A glutamate on a strand, close in sequence to a loop histidine, is the most distinctive residue of the surface considered here on a sugar transferase from Actinomycetes. The binder is a nanobody of 112 residues. All structures and binding outcomes described below come from computation rather than experiment.

Target sequence: MTLRTDSNRSLRILDLAVVGLTSPGWGPLLAGCALLCRVAQGAPVIFTQERAGLHAEPFTAYKFRTMINDADSYLDDSGAPTRQRVTPTGALLRRTGLDELPQIANVIRGDMSLVGPRPVLPSWVDRFPEGASHPRFRTRPGLTGLAQIAGRNTVLWSERLTLDTRWSDTASVRLYLSTLLRTPLALLRPTVSADRNAHAVDDLQQPA

Starting nanobody: EVQLVESGGGLVQAGGSLRLSCVASGITLSIRKVAWYRQPPGNERDWVATILGNGIRYADSVKGRFTVSRDNAKNTLYLQMNSLEPEDTATYYCWDTIFDIWGQGTLVTVSS

Structure prediction before any mutation:
């Protein structure tokens, strides 16, 4: 029995407790954002995307839809957008991080934790050192985490992976709660808020 | 105590079929997200398939050849493996996502 496995079980219980206790806050907010999306953008309200989770198991991540319905038709052959595809309501949700609020369902289902490495597309798994065996996959991915609250100091993917590894190696109830408490403060900083929606610089193309 | 026990592994020739079982105790499989993984000799564990409720997902390498099913009365998850190839040789594990618990594994060897 590894210490990592015991930590995952303890953090799972804590996730469910925190989600339950905070439901009077996030519940109405989730409903309000869903209604806003429905009225302003029409159906569908929920967008789903495949992500790599614990042990690199793929799971369906839930988000509010923030792009026009035929957004993929406005990509060139290289995958670059040929026009603006984000809706005005979608831009607001992305700026505030509320587009990811439906991922509380992923936490309840056990796909995610409140705290952990940001879930990545499955196509990114092989880009990391050791691929699916990278330490970041030994804990559940999180809505927030050490890299998420660090802001501009994790602009490079290599820096994000260092923080993700630190979380996986040292995860504890204390660090979990500290990260949760630091998340609102980090969101008040302009650089951290902007980084929540920014692409990290991909410096992983060269062998380390 | 939550336990997962795999069985049904063995030697089979290429093109053949084999059915693996994962018997659970301490949890009810009908409401759980459970996955199959495999570990080829000398390699890391790879995801094979996941079941949650009536939803089943497969890795691209096994899609169309492997089928997951569940017997709720026996609290057992099955992996039916058809059209087996030597590359399918591995130790197969079942995994419970909620408790992050693995079975002991069952070895499948596909000979050419």
């Amino acid at each position: 029995m590894t210490l990592r496995t015991d930590s995952n079980r303890s953090l799972r219980i804590l996730d469910l407790a925190v989600v339950g206790l905070t439901s009077p806050g996030w519940g109405p907010l989730l409903a309000g954002c869903a209604l806003l999306c429905r009225v302003a953008q029409g159906a569908p309200v929920i967008f789903t995307q495949e992500r790599a989770g614990l042990h690199a198991e793929p799971f369906t991540a839930y988000k509010f839809r923030t792009m026009i319905n035929d957004a993929d038709s406005y990509l060139d052959d290289s995958g670059a957008p040929t026009r603006q595809r984000v809706t005005p309501t979608g831009a607001l949700l992305r700026r505030t991080g509320l587009d990811e609020l439906p991922q509380i369902a992923n936490v309840i289902r056990g796909d995610m934790s409140l705290v952990g490495p940001r879930p990545v597309l499955p196509s990114w798994v092989d880009r990391f050192p050791e691929g699916a065996s990278h330490p970041r996959f030994r804990t559940r991915p999180g809505l927030t985490g050490l890299a998420q609250i660090a802001g501009r100091n994790t602009v490079l993917w290599s820096e994000r992976l260092t923080l993700d590894t630190r979380w996986s190696d040292t995860a504890s109830v204390r660090l979990y709660l500290s990260t949760l408490l630091r998340t609102p403060l980090a969101l008040l900083r302009p650089t951290v808020s902007a980084d929540r929606n920014a692409h990290a610089v991909d410096d992983l193309q060269q062998p380390a | 105590e939550v336990q997962l026990v795999e069985s049904g592994g063995g030697l089979v020739q290429a093109g053949g079929s084999l059915r693996l079982s994962c018997v659970a105790s301490g949890i009810t499989l009908s409401i759980r997200k459970v996955a199959w993984y495999r570990q080829p000799p000398g390699n890391e564990r790879d995801w094979v398939a996941t079941i949650l409720g009536n939803g089943i997902r497969y890795a691209d390498s096994v899609k169309g050849r492997f089928t997951v099913s569940r017997d709720n009365a026996k609290n057992t998850l099955y992996l039916q493996m058809n059209s087996l190839e030597p590359e399918d040789t591995a130790t197969y594990y079942c995994w419970d996502t909620i408790f992050d618990i693995w079975g002991q594994g069952t070895l499948v060897t596909v000979s050419s």

Residues are numbered sequentially along each chain, without an antibody numbering scheme. The starting design cannot be placed reliably on the target.

## Trial 1: R57P/D100M

R57P in CDR2 and D100M in CDR3 are together predicted to be deleterious. Both trade a charged side chain for a nonpolar one. Neither design has a trustworthy pose, so contacts cannot explain the difference, and the starting sequence stays.

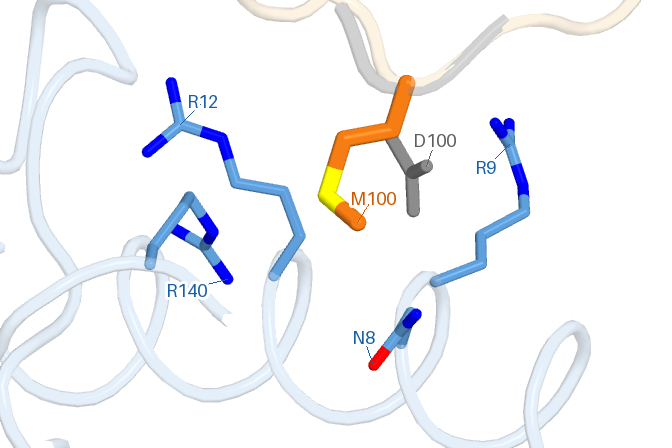
D100M near target Asn8, Arg9, Arg12 and Arg140, with the old binder overlaid on the new pose (old side chain gray, new orange, target residues blue). Here and below, any dashes link polar atoms that lie close in one sampled model; only those that persist from model to model count as bonds in the text.

## Trial 2: L52V/D100N

The starting design with L52V in CDR2 and D100N in CDR3 is predicted to bind worse. These conservative mutations shorten a hydrophobic side chain and neutralize an acid. The binding mode remains unresolved, offering no structural explanation, and the pair is dropped.

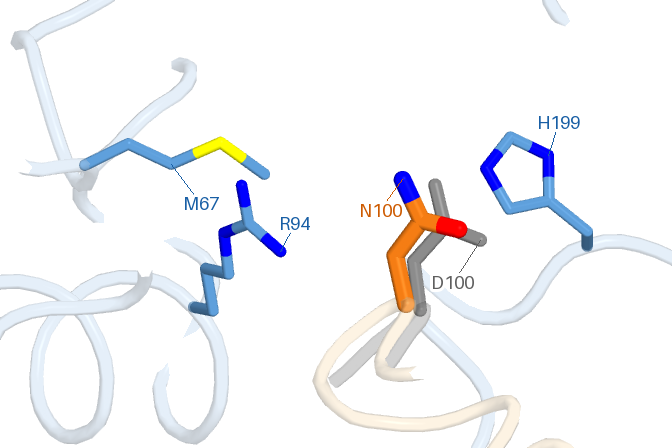
D100N near target Met67, Arg94 and His199, with the old binder overlaid on the new pose.

## Trial 3: I31G/T97R

Combining I31G in CDR1 with T97R in CDR3 is predicted to strengthen binding greatly. A defined pose emerges, in which binder Arg97 forms salt bridges with target Glu57 and Asp111, rests against the latter, and hydrogen-bonds through its backbone to target Arg140. Binder Gly31 makes no persistent contact. A cation between acids is a plausible anchor, but glycine may also reshape CDR1, so the credit cannot be divided. This becomes the best design so far.

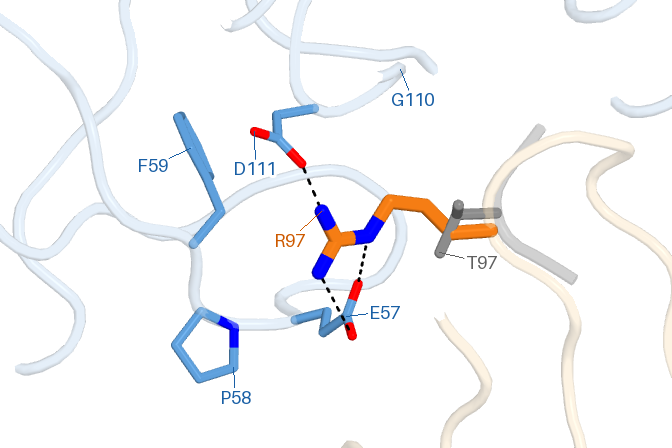
T97R with target Glu57, Pro58, Phe59, Gly110 and Asp111.

## Trial 4: I98E

I98E, in CDR3, is predicted to be neutral. The glutamate keeps the isoleucine's backbone hydrogen bond to target Arg140 and adds packing and a salt bridge with target Arg12. However, binder Lys33 loses its salt bridge to target Asp111, and binder Arg97 no longer rests on that residue. Gains and losses may cancel, and Ile98 is retained.

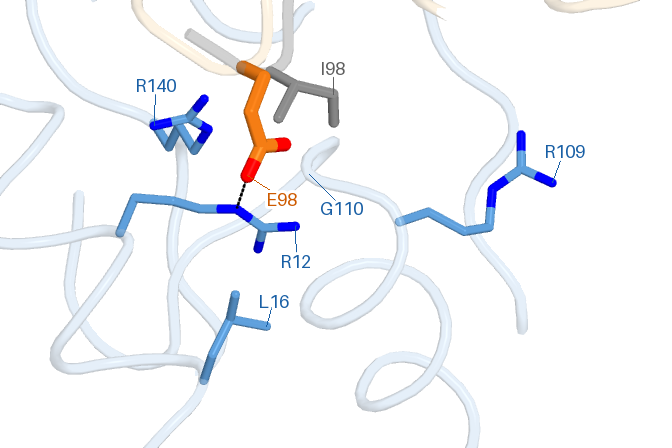
I98E with target Arg12, Arg109 and Arg140.

## Trial 5: W95T/D100H

The CDR3 pair W95T/D100H is predicted to weaken binding. Binder Trp95 lies against target Leu54, His55 and Glu57, whereas the small threonine makes no lasting contact. Binder Asp100 hydrogen-bonds to target Asn8 and His55 and touches Leu54; histidine instead leans on target Asn8, Arg9, Arg12 and Arg140, hydrogen-bonding to the last.

The pose shifts, with binder Tyr37 exchanging its bond to the target His55 backbone for bonds to Leu54 and Glu57, and binder Glu44 pairing with target Arg138. These new contacts apparently fail to compensate, and neither mutation is kept.

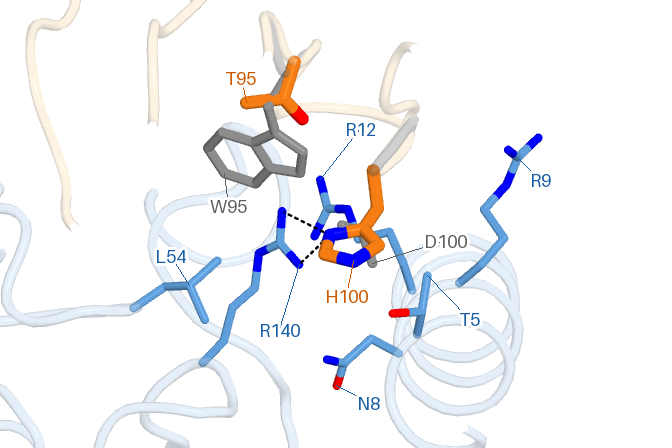
W95T/D100H near target Asn8, Arg9, Arg12, Leu54 and Arg140, with the old binder overlaid on the new pose.

## Trial 6: D100L/I101V

With D100L/I101V in CDR3, the nanobody is predicted to bind far worse. Leucine resembles aspartate in shape but cannot reproduce its hydrogen bonds to target Asn8 and His55, while valine shortens a side chain that touches target Arg9. No reliable pose remains. Either mutation could be responsible, and both are discarded.

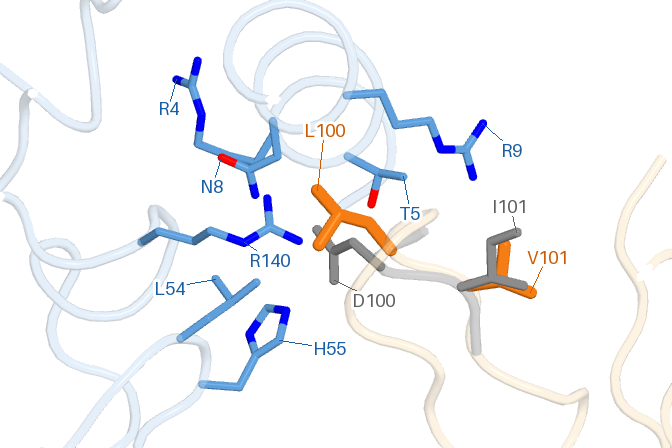
D100L/I101V overlaid on the earlier design's pose, near target Asn8, Arg9, Leu54 and His55.

## Trial 7: R97K

R97K, in CDR3, is predicted to be beneficial. Lysine preserves the salt bridges to target Glu57 and Asp111 and the backbone bond to target Arg140, and now lies against Glu57 as well as Asp111. Its compact ammonium group may fit between the acids more easily than the broad guanidinium of arginine. Lys97 joins Gly31 in the best design so far.

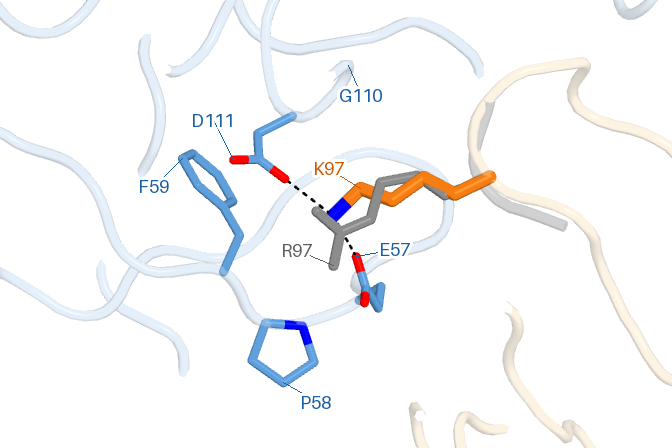
R97K with target Glu57, Gly110 and Asp111.

## Trial 8: I98E

Made alongside Lys97, the CDR3 mutation I98E is predicted to be deleterious. The salt bridge to target Arg12 forms again, this time without the packing, and the backbone bond to target Arg140 persists. The contacts do not explain the decline, although the cost of stripping water from a carboxylate might offset the ion pair. Ile98 stays.

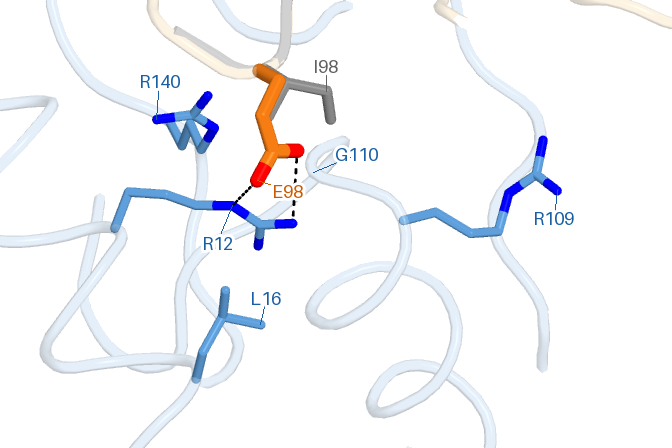
I98E with target Arg12, Leu16 and Arg140.

## Trial 9: R57Y

R57Y, in CDR2, is predicted to weaken binding. Binder Arg57 forms a salt bridge with target Glu50 and a hydrogen bond to the backbone of target Pro58. Tyrosine holds no stable contact, suggesting that bulk cannot replace a long, positively charged hydrogen-bond donor along this strand. The arginine is kept.

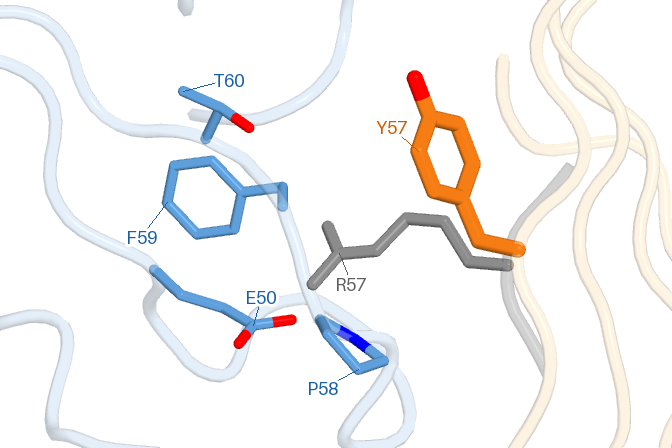
R57Y with target Glu50, Pro58, Phe59 and Thr60.

## Trial 10: D100E

The CDR3 mutation D100E is predicted to be highly damaging. Aspartate hydrogen-bonds to target Asn8 and His55 and sits against Leu54, but with glutamate the binder can no longer be positioned with confidence. Because the charge is unchanged, the exact reach of the carboxylate probably matters. Asp100 is retained.

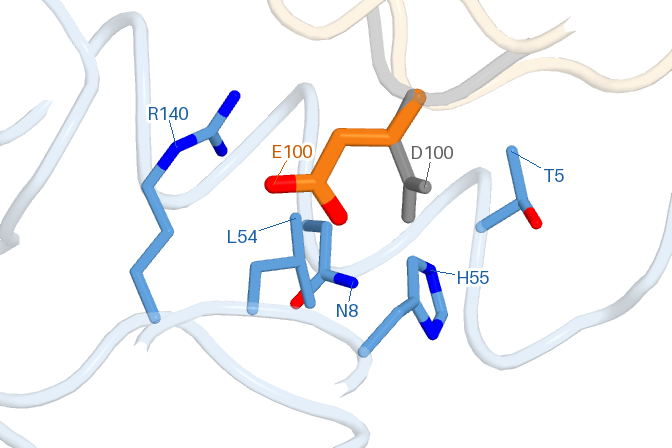
D100E overlaid on the earlier design's pose, near target Asn8, Leu54 and His55.

## Trial 11: K33Y/D100S

K33Y in CDR1 with D100S in CDR3 is predicted to weaken binding severely. Binder Lys33 pairs with target Asp111, and it rests on target Arg109 and bonds to its backbone despite their like charges. Tyrosine lacks the charge for that ion pair, and serine may be too short to stand in for aspartate at target Asn8 and His55. The pose becomes indeterminate, and the pair is dropped with the blame unassigned.

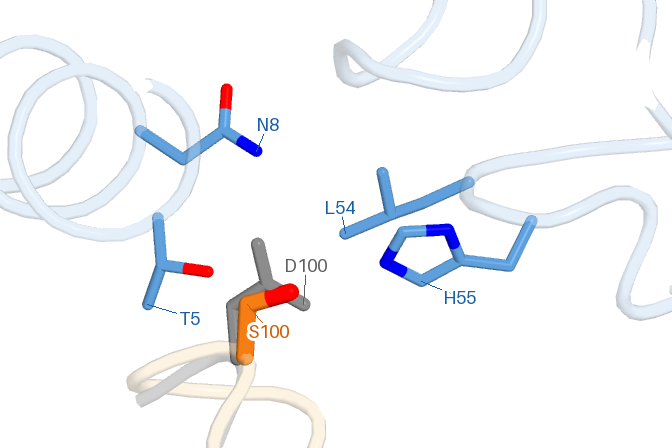
D100S overlaid on the earlier design's pose, near target Thr5, Asn8, Leu54 and His55.

## Trial 12: I98K

I98K, in CDR3, is predicted to be strongly deleterious. Isoleucine contacts the target only through its backbone, at Arg140, yet the lysine variant has no dependable pose. Repulsion from target Arg12 and Arg140 is a reasonable inference. Neither charge has improved on Ile98, which remains.

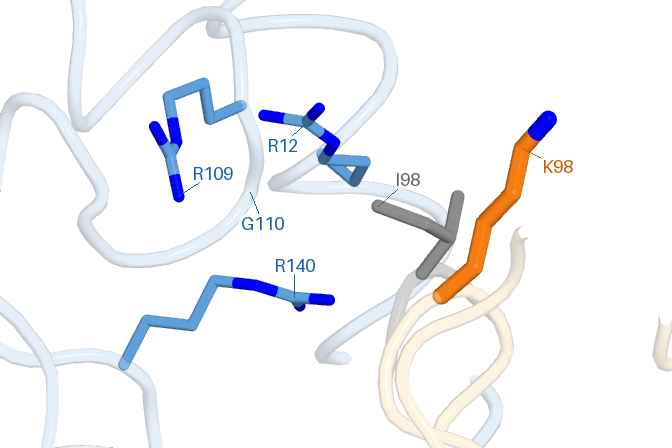
I98K with target Arg12, Arg109 and Arg140.

## Trial 13: K33G/R57L

A variant carrying K33G in CDR1 and R57L in CDR2 is predicted to bind much worse. Glycine gives up the lysine's contacts with target Arg109 and Asp111, while leucine loses the salt bridge to target Glu50 and only grazes Pro58. The binder moves, separating its Trp95 from target His55 and Glu57, despite new bonds to target Glu57, Arg12 and Arg140. The two cations may help hold the orientation, and both are kept.

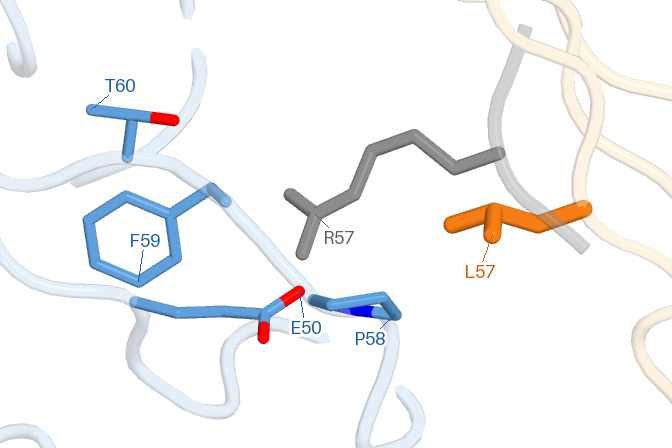
R57L with target Glu50, Pro58 and Thr60.

## Trial 14: T50R/L52R

The CDR2 pair T50R/L52R is predicted to be very damaging. Binder Thr50 touches and hydrogen-bonds to target Glu57; arginine there bonds to the target Pro58 backbone instead. Binder Leu52 just brushes target Arg109, whereas Arg52 bridges to target Glu57 and Asp111 while bringing its charge near Arg109.

Meanwhile, binder Lys33 loses target Asp111, and binder Arg57 loses its bond to Pro58. The added arginines seem to compete for partners that are already occupied, and neither is carried forward.

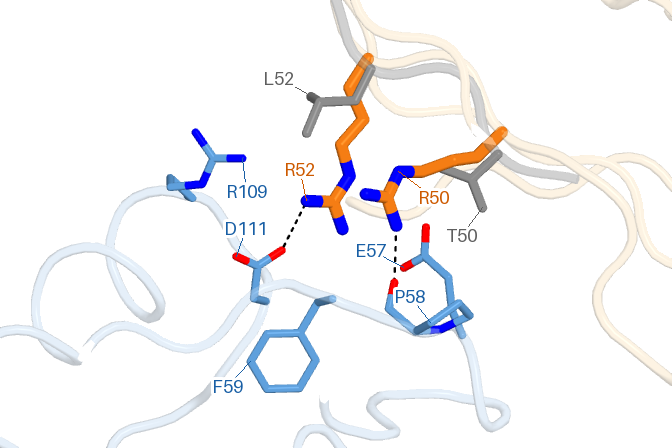
T50R/L52R with target Glu57, Pro58, Arg109 and Asp111.

## Trial 15: R57S

R57S, in CDR2, is predicted to be deleterious. Serine maintains neither the salt bridge to target Glu50 nor the bond to the target Pro58 backbone. Since a small polar residue and a large aromatic one both fall short, arginine's combination of length and charge is probably what counts. Arg57 stays.

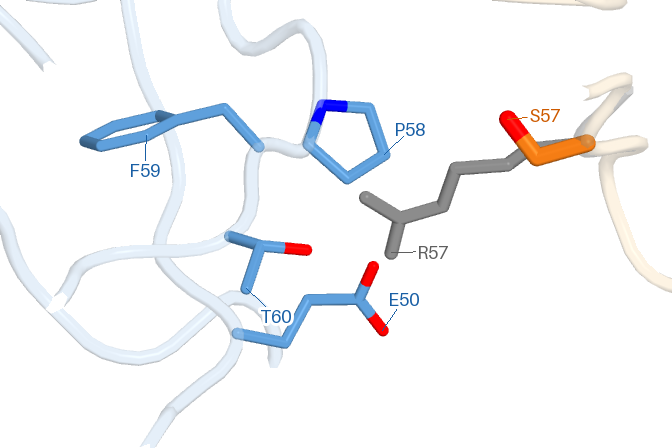
R57S with target Glu50, Pro58 and Phe59.

## Trial 16: L52D

L52D, in CDR2, is predicted to be advantageous. The leucine's marginal contact with target Arg109 disappears, and aspartate finds no steady partner on the target. Elsewhere, the backbone of binder Asp100 gains a hydrogen bond to target Thr5. Local contacts do not account for the improvement, though a negative charge may ease repulsion between binder Lys33 and target Arg109. Asp52 enters the best design so far.

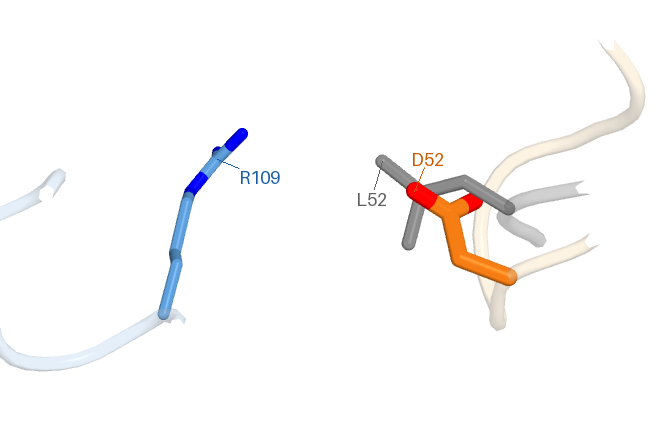
L52D with target Arg109.

## Trial 17: K33D/R57H

K33D in CDR1 and R57H in CDR2 are jointly predicted to weaken binding greatly. Binder Asp33 forms a salt bridge with target Arg109, but now faces the like charge of target Asp111, the lysine's former partner. Histidine keeps none of the arginine's contacts with target Glu50 and Pro58. The pose shifts, and binder Tyr37 and Trp95 both lose hold of target His55. Either mutation may contribute, and neither is adopted.

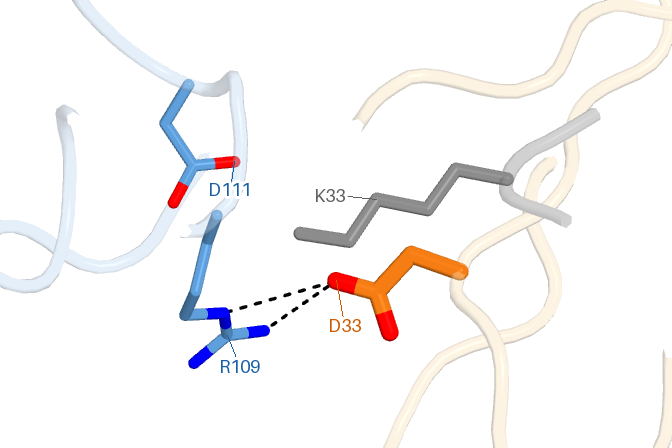
K33D with target Arg109 and Asp111.

## Trial 18: I98D

With I98D in CDR3, the design is predicted to bind worse. Aspartate pairs with target Arg12 and preserves the backbone bond to target Arg140, while binder Asp100 gains packing against target Asn8. As with glutamate, an added salt bridge brings no benefit, for reasons the contacts leave unclear. Ile98 is retained.

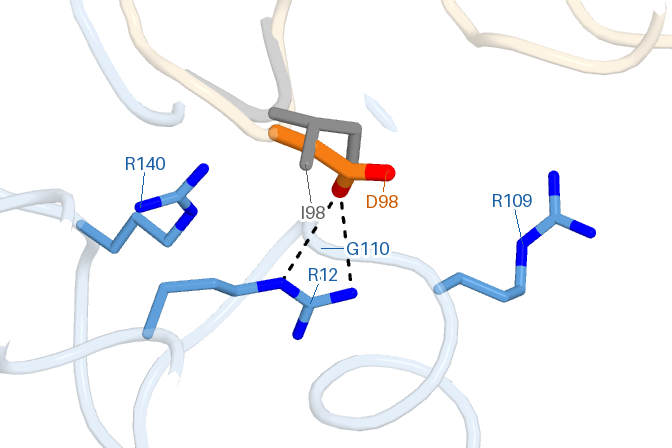
I98D with target Arg12, Gly110 and Arg140.

## The resulting design

The best design overall carries I31G/L52D/T97K relative to the start. It is predicted to bind far better, with a confidently modelled interface.

Final nanobody: EVQLVESGGGLVQAGGSLRLSCVASGITLSGRKVAWYRQPPGNERDWVATIDGNGIRYADSVKGRFTVSRDNAKNTLYLQMNSLEPEDTATYYCWDKIFDIWGQGTLVTVSS

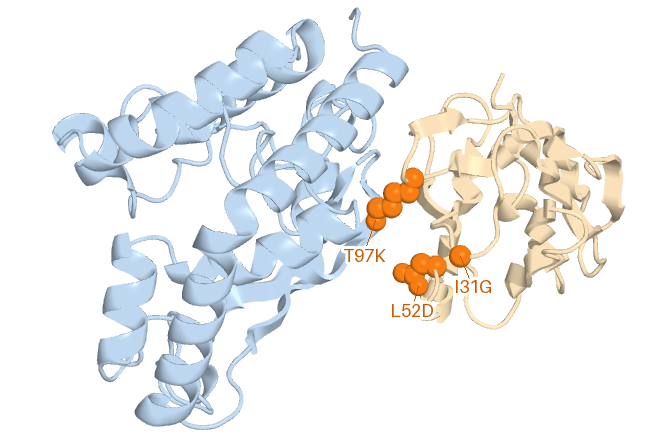
The whole final complex, with the target pale blue, the binder pale orange and side chains that differ from the start as orange spheres.

The predictions favor a binder that meets the target's acids with well-placed cations: Lys97, in preference to arginine, between target Glu57 and Asp111; Lys33 at target Asp111; and Arg57 at target Glu50 and Pro58. They also favor the short carboxylate of binder Asp100, which hydrogen-bonds to target Asn8 and His55, and an aspartate at binder position 52, whose benefit seems indirect.

Binder aromatics complete the modelled interface. Trp95, Tyr37 and Trp102 gather around target His55, Trp47 covers target Glu57 and Pro58, and Phe99 meets target Arg9. Binder Thr50 adds a hydrogen bond to target Glu57. These residues, like Lys33 and Gly31, are never varied alone, so their individual importance is less certain.

The predictions argue against lengthening binder Asp100, replacing binder Arg57, crowding positions 50 and 52 with arginines, or exchanging Ile98 for a charged residue, especially lysine. On this target, an extra salt bridge is not enough to improve predicted binding, particularly when it displaces an existing one.